A phenylalanine juts from a helix of the bacterial tRNA threonylcarbamoyladenosine biosynthesis protein TsaE, its nonpolar ring set among glutamates. The target's sequence was: MVRVTSSSPFETEEIGRRLGRLLKAGDIVCLFGDLGAGKTTMVKGIASSFGISSRDVTSASFTVIAGYPVTPPFYHIDLYRIESPDDLESTGIWDIIGGESVSVIEWAERLGDEKLVQSVRVYFEEPAEDIRVITIEGINEENWSDMQARQA

The starting design was an 86-residue minibinder: ELSFYKVGYEDKDGEIEEEEVEMSPKKFDRLLKRAVKILKKEGVDVSEDNEVSLYIDPDEEEFQMMFMTNNGFSKATFSIEELYEQ

Folding the sequences together gives this model.
């Protein structure tokens, strides 16, 4: 697993941008953390690696699934309001994730346990004010490390 | 010989945005080398090959060269004039 400390929203976005560069069609990113932990900021970072403006990504939507017309298709999914399996089924989520798209899911706890096995999982902890510890599972740690050594 | 470099900043609404700043690759290289030297003197394991992000502090008097390591960020701070001077 990868463990990264962030001390600002900018740093969280940059972590997300680096993670986004590792994603391919079919990848699912599951975000876990309390309200205000930085999940939407992470989504902005990930989306930016696909050419999506951070202003186009918001957390205030009642829309469960937001799609972006990039290649591969990118979906921002926010399950905050999903409280039952029937609610989840009605969203159409299972027709979207894991196919040709990249999906980033906030409140992924709402999916249930078995559907997360093949995902990239991101856990947010706030050990102190303005400090986030972000743990990333399900990625190739060597690919994460190799990006540190890369220069533009 | 000028290139464009992305620089992050906080806009008037508190949102993180980016702009492009024009500078020569030679100037960027000099700033990068200075940042690496500063951080190495502080015991930080960074090099010129590390991924670097540029960020303008909210007061707009300074900017940072931010080196993303495997477990966080290390930063070297410069006056904002050094970002915009040729």
């Amino acid at each position: 697993m990868v463990r990264v400390t962030s001390s600002s929203p900018f740093e969280t976005e940059e972590i997300g941008r680096r993670l986004g560069r590792l994603l391919k069609a079919g990848d699912i990113v599951c975000l876990f953390g309390d309200l205000g932990a930085g999940k939407t900021t992470m989504v902005k970072g990930i989306a930016s690696s696909f050419g999506i403006s951070s202003r186009d990504v918001t957390s205030a939507s009642f829309t469960v699934i937001a799609g972006y017309p990039v290649t591969p298709p990118f979906y921002h999914i926010d399950l905050y309001r999903i409280e039952s399996p029937d609610d989840l089924e009605s969203t159409g989520i299972w027709d979207i994730i894991g196919g040709e798209s990249v999906s980033v899911i906030e409140w992924a706890e709402r999916l249930g346990d078995e559907k997360l096995v093949q995902s990239v999982r991101v856990y947010f902890e706030e050990p102190a004010e303005d400090i986030r510890v972000i743990t990333i599972e399900g990625i190739n740690e060597e690919n994460w490390s190799d990006m540190q050594a890369r220069q533009a | 010989e000028l290139s464009f470099y992305k620089v992050g900043y906080e806009d008037k609404d508190g949102e993180i945005e980016e702009e492009e700043v024009e500078m020569s690759p030679k100037k960027f290289d000099r700033l990068l080398k200075r940042a690496v030297k500063i951080l190495k003197k502080e015991g930080v394991d960074v090099s010129e090959d590390n991924e670097v992000s540029l960020y303008i502090d909210p007061d707009e008097e300074e900017f940072q060269m931010m080196f993303m390591t495997n477990n966080g960020f290390s930063k070297a701070t410069f006056s904002i004039e050094e970002l915009y001077e040729q």

The binder laid its sheet across this ring, the target's Phe10, while its loops reached toward the target's Thr5 and Trp144. Every structure and outcome here was computed, and none came from an assay. Each mutant of the binder was built on the current lead and replaced it only if predicted to bind better.

## Positions 11 and 50

The first mutant changed aspartate 11 to glutamine and asparagine 50 to tyrosine. Asp11 had formed a salt bridge with the target's Arg55, while Asn50, in a loop, had grazed its Gln148 and Gln151. With both mutations in place, predicted affinity was lower. Tyr50 packed against and hydrogen-bonded to the target's Gln148, but Gln11 found no steady partner, so the lost bridge may have outweighed the gain.

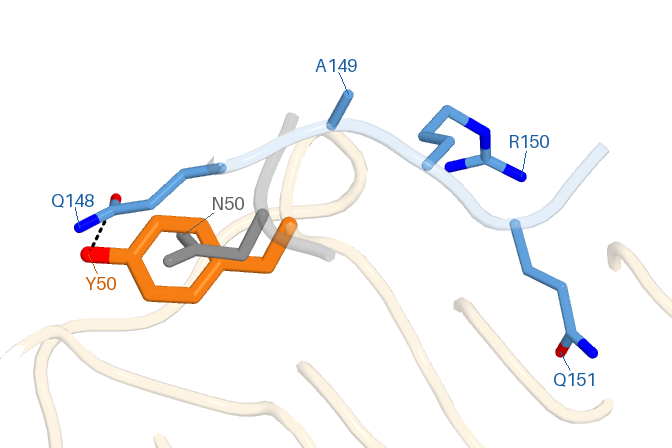
Asparagine 50 (gray) to tyrosine (orange), with the target's Gln148 and Gln151 in blue. The close-ups each come from a single predicted structure, whose polar contacts are dashed; the text counts only contacts that most of the models share.

## Positions 55 and 70

Next came tyrosine 55 to tryptophan and asparagine 70 to histidine. Tyr55, on strand 3, had rested on the target's Phe10, and the loop residue Asn70 had hydrogen-bonded to its Trp144, Ser145 and Gln148. The computed effect on binding was negative. Trp55 still met Phe10, but His70 lost those hydrogen bonds, a plausible cause.

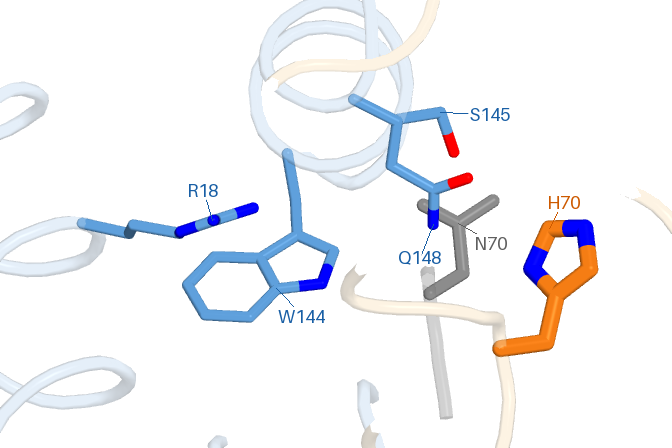
Asparagine 70 to histidine, beside the target's Trp144, Ser145 and Gln148.

## Positions 54 and 75

Leucine 54 to phenylalanine was paired with lysine 75 to isoleucine. Leu54 had scarcely reached the target's Phe10, whereas Lys75, on strand 5, had formed a salt bridge with its Glu11. This mutant was predicted to be far looser than the current lead. It could not be placed reliably on the target, leaving both lost charge and a crowded fold as possible explanations.

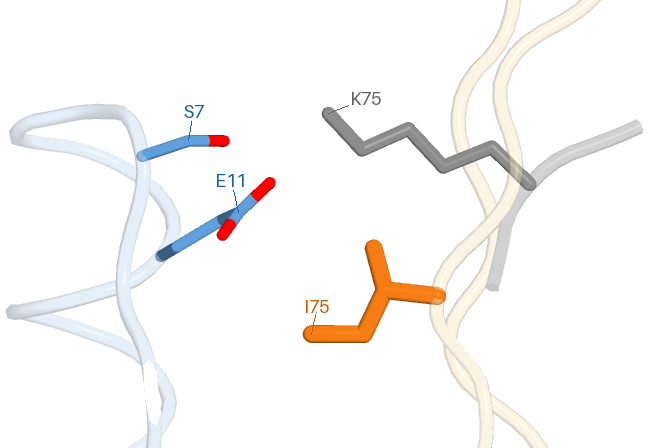
Lysine 75 to isoleucine, overlaid on the earlier pose near the target's Ser7 and Glu11.

## Positions 11 and 13

This mutant combined aspartate 11 to glutamate with aspartate 13 to tryptophan. Asp11, on strand 1, had paired with the target's Arg55, which Asp13 only brushed. According to the model, binding likely diminished greatly. Trp13 lay against the target's Pro9, but the new glutamate made no lasting contact, suggesting that charge alone did not secure the bridge.

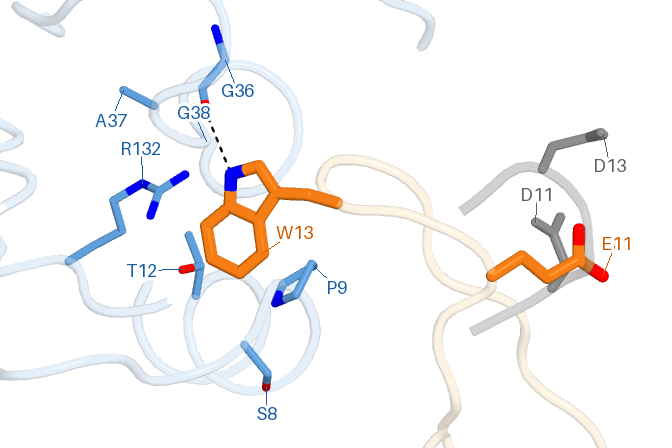
Aspartate 13 to tryptophan and aspartate 11 to glutamate, with the old binder overlaid on the new pose near the target's Pro9 and Thr12.

## Positions 55 and 73

Tyrosine 55 to lysine came with phenylalanine 73 to tyrosine. Tyr55 had touched the target's Phe10, and Phe73, on strand 5, its Glu11, Glu14 and Ile15. The prediction classed the pair as strongly affinity-reducing. No dependable pose emerged; both mutations put polar groups where nonpolar packing was probably preferred.

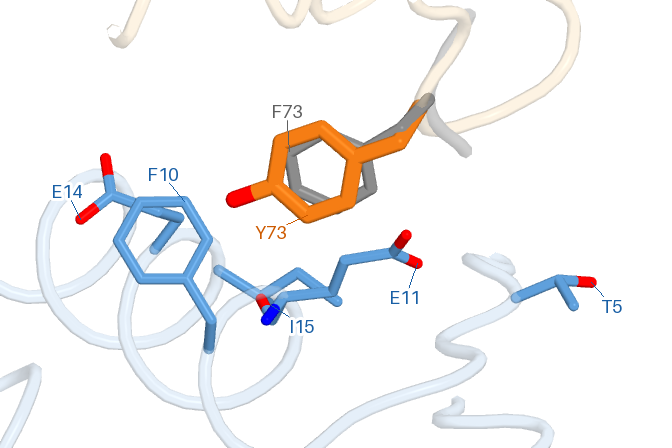
Phenylalanine 73 to tyrosine, overlaid on the earlier pose near the target's Glu11, Glu14 and Ile15.

## Positions 66 and 73

Methionine 66 to phenylalanine accompanied phenylalanine 73 to leucine. Met66, on strand 4, had covered the target's Phe10 and Glu11, beside the patch under Phe73. Modelled engagement with the target faded. Both replacements kept their partners, but the binder's Lys75 lost its salt bridge, and the smaller leucine perhaps filled its space less well.

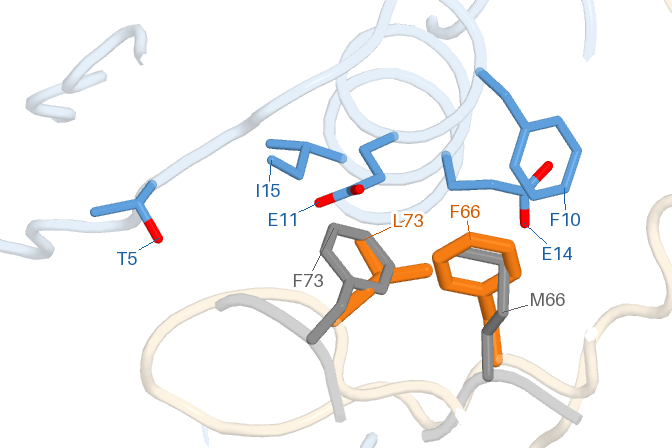
Phenylalanine 73 to leucine and methionine 66 to phenylalanine, with the target's Phe10, Glu11 and Ile15.

## Positions 50 and 68

Asparagine 50 to serine was joined by methionine 68 to tyrosine. Asn50 had been peripheral, while Met68, on strand 4, had lain against the target's Glu14, Ile15 and Arg18. Once these were in the sequence, expected affinity fell. Tyr68 packed against the target's Val4, Arg18 and Trp144 and hydrogen-bonded to the last, but the binder's Asn70 lost its own bond to that tryptophan. The rigid ring may have displaced the loop.

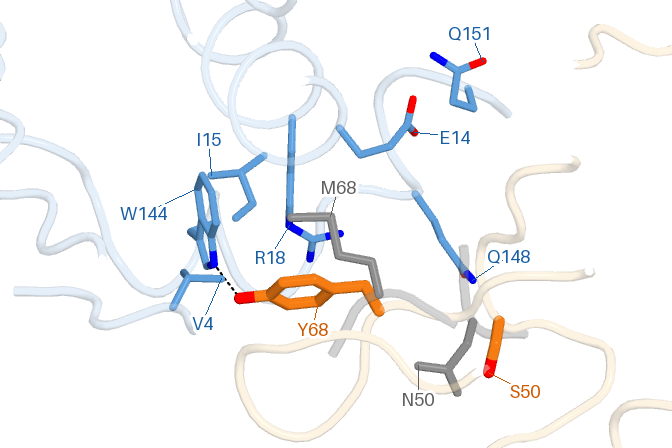
Methionine 68 to tyrosine and asparagine 50 to serine, with the target's Arg18, Trp144 and Gln148.

## Positions 49 and 73

Another mutant changed aspartate 49 to isoleucine and phenylalanine 73 to asparagine. The loop residue Asp49 had skimmed the target's C-terminal tail, and Phe73 had covered its Glu11, Glu14 and Ile15. The predicted effect was sharply negative. The complex could not be modelled with confidence, possibly because a small amide could not replace the ring's nonpolar surface.

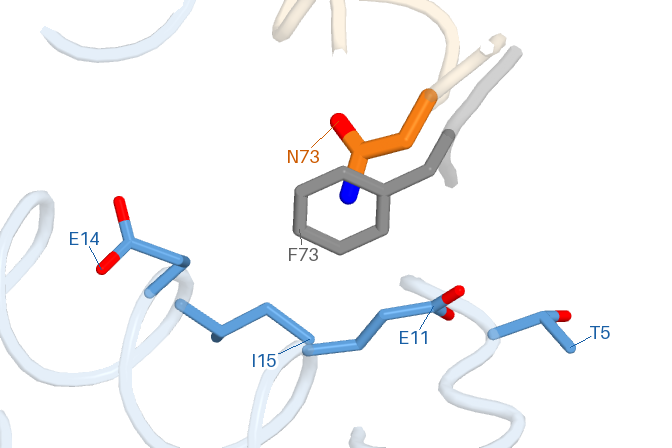
Phenylalanine 73 to asparagine, overlaid on the earlier pose near the target's Glu14 and Ile15.

## Positions 11 and 16

Aspartate 11 to glutamine returned, with isoleucine 16 to tyrosine. Asp11 had bridged to the target's Arg55; Ile16, on strand 2, had touched its Phe10 and Glu13 and made a backbone hydrogen bond to its Ser54. The model rated this binder looser than the current lead. Tyr16 kept the packing and bonded to Glu13, but the links to Ser54 and Arg55 vanished, probably the greater cost.

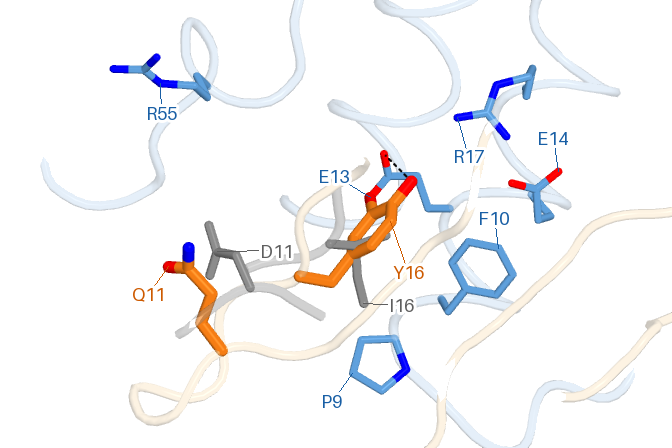
Isoleucine 16 to tyrosine and aspartate 11 to glutamine, with the target's Phe10, Glu13 and Arg55.

## Positions 55 and 70 again

Tyrosine 55 to tryptophan now came with asparagine 70 to threonine, altering residues that had met the target's Phe10 and its Trp144 region, respectively. By the model's account, binding likely diminished. Trp55 stayed on Phe10, while Thr70, like histidine earlier, lost the loop's hydrogen bonds. Tryptophan was present both times, so the blame could not be divided.

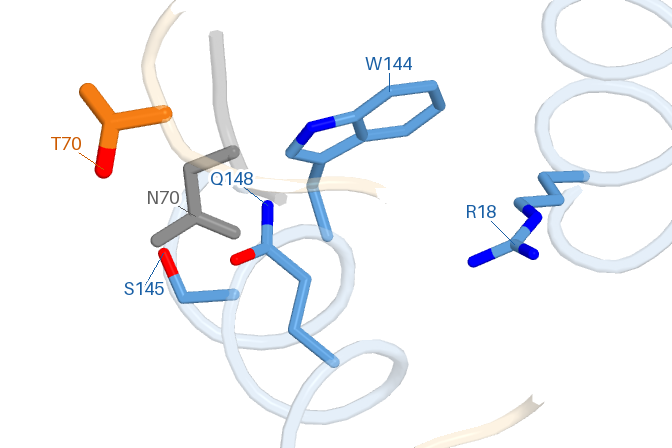
Asparagine 70 to threonine, beside the target's Trp144, Ser145 and Gln148.

## Positions 45 and 73

Aspartate 45 to serine was combined with phenylalanine 73 to lysine. Asp45, in a loop, had just reached the target's Gln148, and Phe73 had pressed on its helix. The mutant was computed to be strongly affinity-reducing and had no trustworthy pose. Although the target's Glu11 and Glu14 might seem to invite lysine, their carbon stems and Ile15 probably offered a nonpolar surface instead.

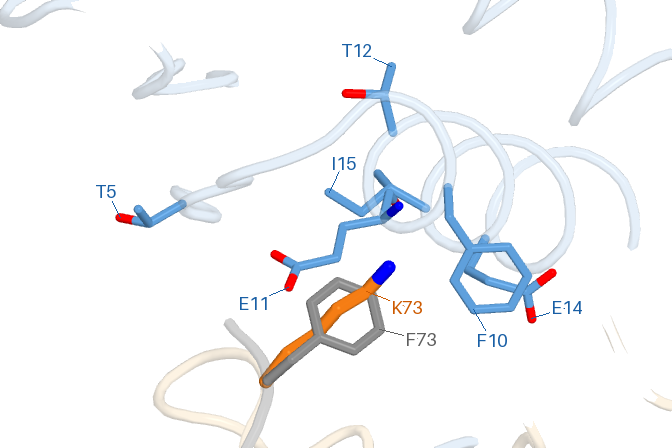
Phenylalanine 73 to lysine, overlaid on the earlier pose near the target's Glu11, Glu14 and Ile15.

## Positions 17 and 68

Glutamate 17 to phenylalanine accompanied methionine 68 to tyrosine. Glu17, on strand 2, had formed a salt bridge with the target's Arg55, and Met68 had touched its Glu14, Ile15 and Arg18. Predicted engagement weakened. Phe17 only grazed Arg55, and Tyr68 again bonded to the target's Trp144 while the binder's Asn70 let go. Either loss could have mattered.

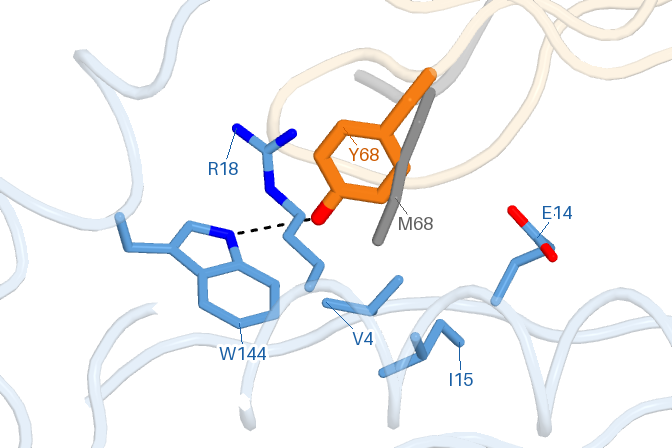
Methionine 68 to tyrosine, with the target's Val4, Arg18 and Trp144.

## Positions 66 and 72

Methionine 66 to tyrosine was paired with glycine 72 to methionine. Met66 had covered the target's Phe10 and Glu11, and the loop residue Gly72 had brushed its Val4 and Thr5. With these in the sequence, predicted affinity was higher, and the mutant became the current lead.

Tyr66 kept both partners, while Met72 made no steady contact. Elsewhere, the binder's Glu17 and Ser53 gained hydrogen bonds to the target's Ser54 and Arg17, respectively, though Asn70 of the binder lost its hold on Trp144. Aromatic packing on Phe10 or a stiffer loop may have helped, but neither mutation was tested alone.

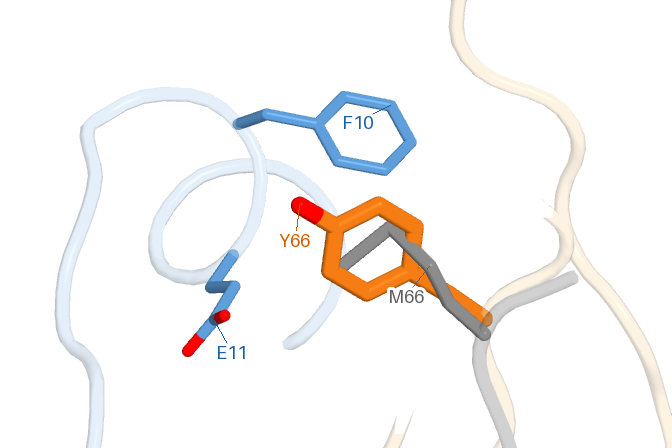
Methionine 66 to tyrosine, with the target's Phe10 and Glu11.

## Positions 28 and 55

Next came phenylalanine 28 to aspartate and tyrosine 55 to phenylalanine. Phe28, in the binder's first helix, had hardly touched the target's Gln151, and Tyr55 had leaned on its Phe10. The modelled effect was severely negative, with no reliable placement. A charge at position 28 may have disrupted the binder's core, which left Phe55 hard to judge.

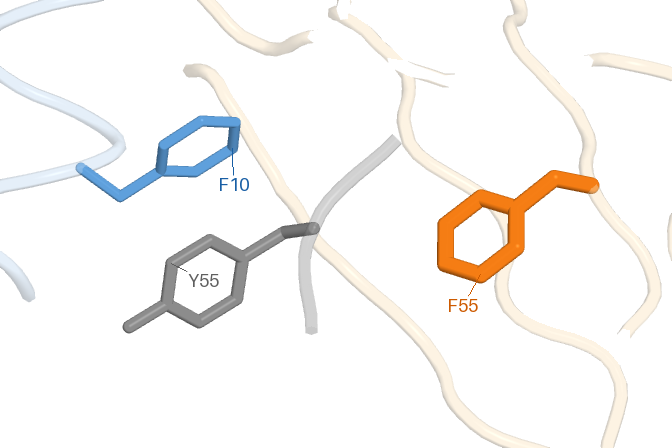
Tyrosine 55 to phenylalanine, overlaid on the earlier pose near the target's Phe10.

## Positions 66 and 68

This mutant changed tyrosine 66 to asparagine and methionine 68 to glutamate. In the current lead, Tyr66 touched the target's Phe10 and Glu11, and Met68 its Arg18, Trp144 and Gln148. Binding was predicted to be much looser. The pose was uncertain, plausibly because strand 4 had traded two packing side chains for polar ones.

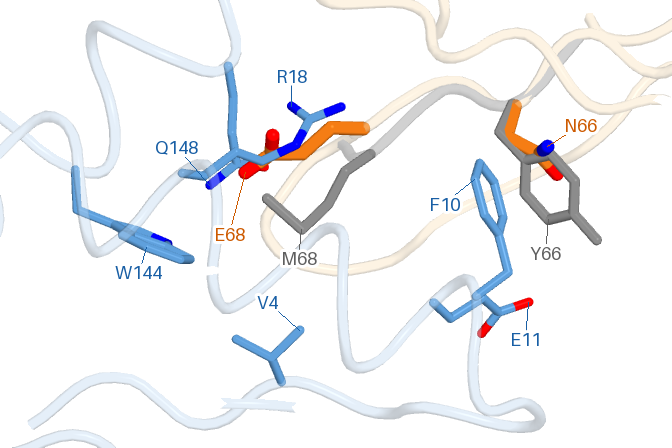
Methionine 68 to glutamate and tyrosine 66 to asparagine, overlaid on the earlier pose near the target's Phe10, Arg18 and Trp144.

## Positions 51 and 53

Glutamate 51 to tyrosine came with serine 53 to tyrosine. Glu51, in a loop, had formed salt bridges with the target's Arg17 and Arg21; Ser53, on strand 3, had touched its Phe10 and hydrogen-bonded to its Glu14 and Arg17. The model indicated greatly diminished binding. Tyr51 merely skimmed the target's Arg150 and Tyr53 retained only Phe10, so the lost polar network was a likely cause.

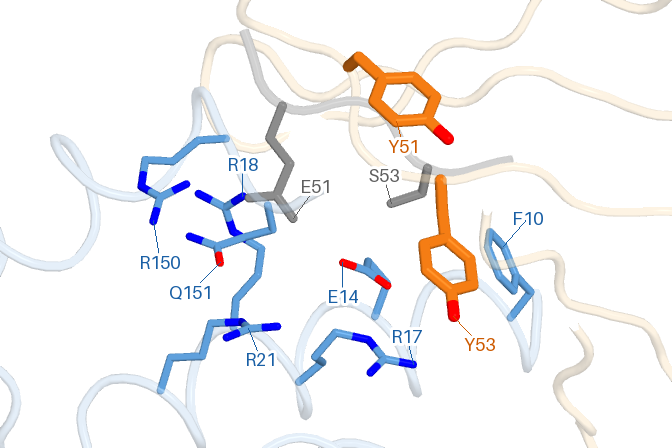
Serine 53 to tyrosine and glutamate 51 to tyrosine, with the target's Glu14, Arg17 and Arg21.

## Positions 55 and 71

Tyrosine 55 to phenylalanine returned, with asparagine 71 to threonine. Tyr55 had rested on the target's Phe10; the loop residue Asn71 had touched its Val4 and hydrogen-bonded to its Thr5, Trp144 and Gln148. The prediction classed this mutant as affinity-enhancing, making it the current lead.

Phe55 stayed on Phe10, and Thr71 kept only the backbone bond to Thr5. The binder's Met68 and Asn70 gained backbone hydrogen bonds to the target's Arg18 and Trp144, respectively. The loop may have settled better, or Phe10 may have preferred a partner without the hydroxyl at this position.

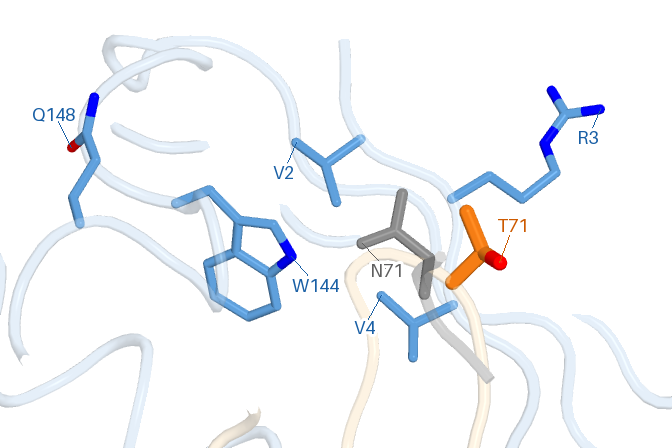
Asparagine 71 to threonine, with the target's Val4, Trp144 and Gln148.

## Positions 51 and 72

Glutamate 51 to aspartate was combined with a reversion, methionine 72 to glycine. Glu51 had bridged the target's Arg18 and Arg21, despite lying near its Glu14, and Met72 had grazed its Val4 and Thr5. Computed engagement faded. Asp51 kept Arg21 and reached the target's Gln148 and Arg150 but lost Arg18, while the binder's Met68 and Asn70 lost their backbone bonds. Shorter reach or a floppier loop could have been responsible.

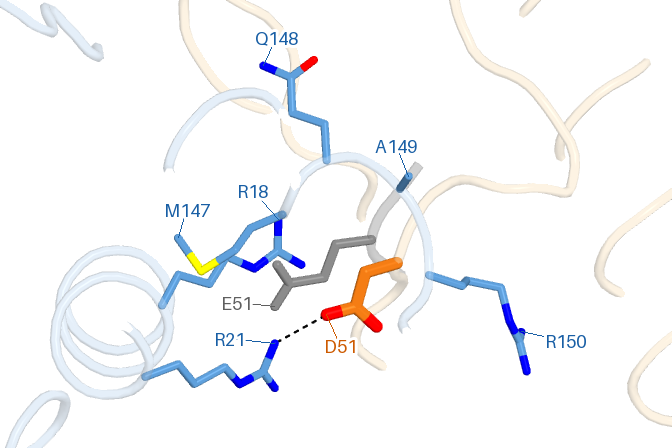
Glutamate 51 to aspartate, with the target's Arg18, Arg21 and Arg150.

## The design and its interface

The best design carried methionine 66 to tyrosine, glycine 72 to methionine, tyrosine 55 to phenylalanine and asparagine 71 to threonine. It was predicted to bind far better than the start, and its sequence was: ELSFYKVGYEDKDGEIEEEEVEMSPKKFDRLLKRAVKILKKEGVDVSEDNEVSLFIDPDEEEFQMYFMTNTMFSKATFSIEELYEQ

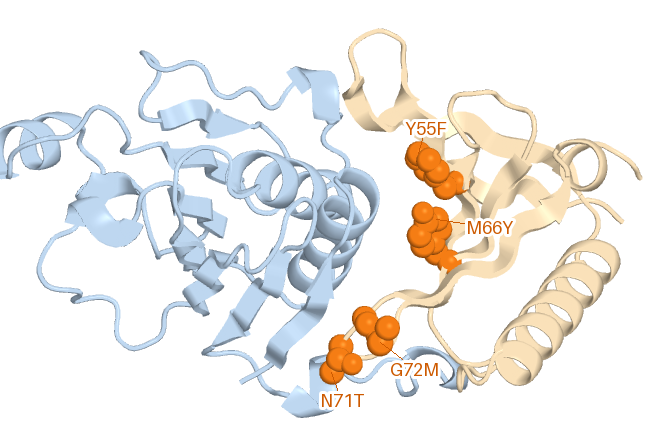
The final complex, with the target pale blue, the binder pale orange and the side chains changed from the start as orange spheres.

The predictions favored nonpolar cover for the target's helix: the binder's Ile16, Phe55 and Tyr66 around the target's Phe10, and its Phe73 and flexible Met68 over the target's Glu14 and Ile15. Around this center they favored polar partners, with the binder's small Ser53 bonding to the target's Glu14, its Glu51 reaching the target's Arg18 and Arg21, and its Glu15 and Glu17 pairing with the target's Lys44 and Arg55. In the preferred binder loop, Asn70 and Thr71, followed by Met72, made backbone bonds to the target's Trp144 and Thr5.

Because mutations came in pairs, lessons about single positions remained inferences. Within that limit, the predictions argued against charged or small polar residues at binder positions 55, 66, 68 and 73, against tryptophan at 55 or tyrosine at 68, and against trading the rim's salt bridges and hydrogen bonds for bulk.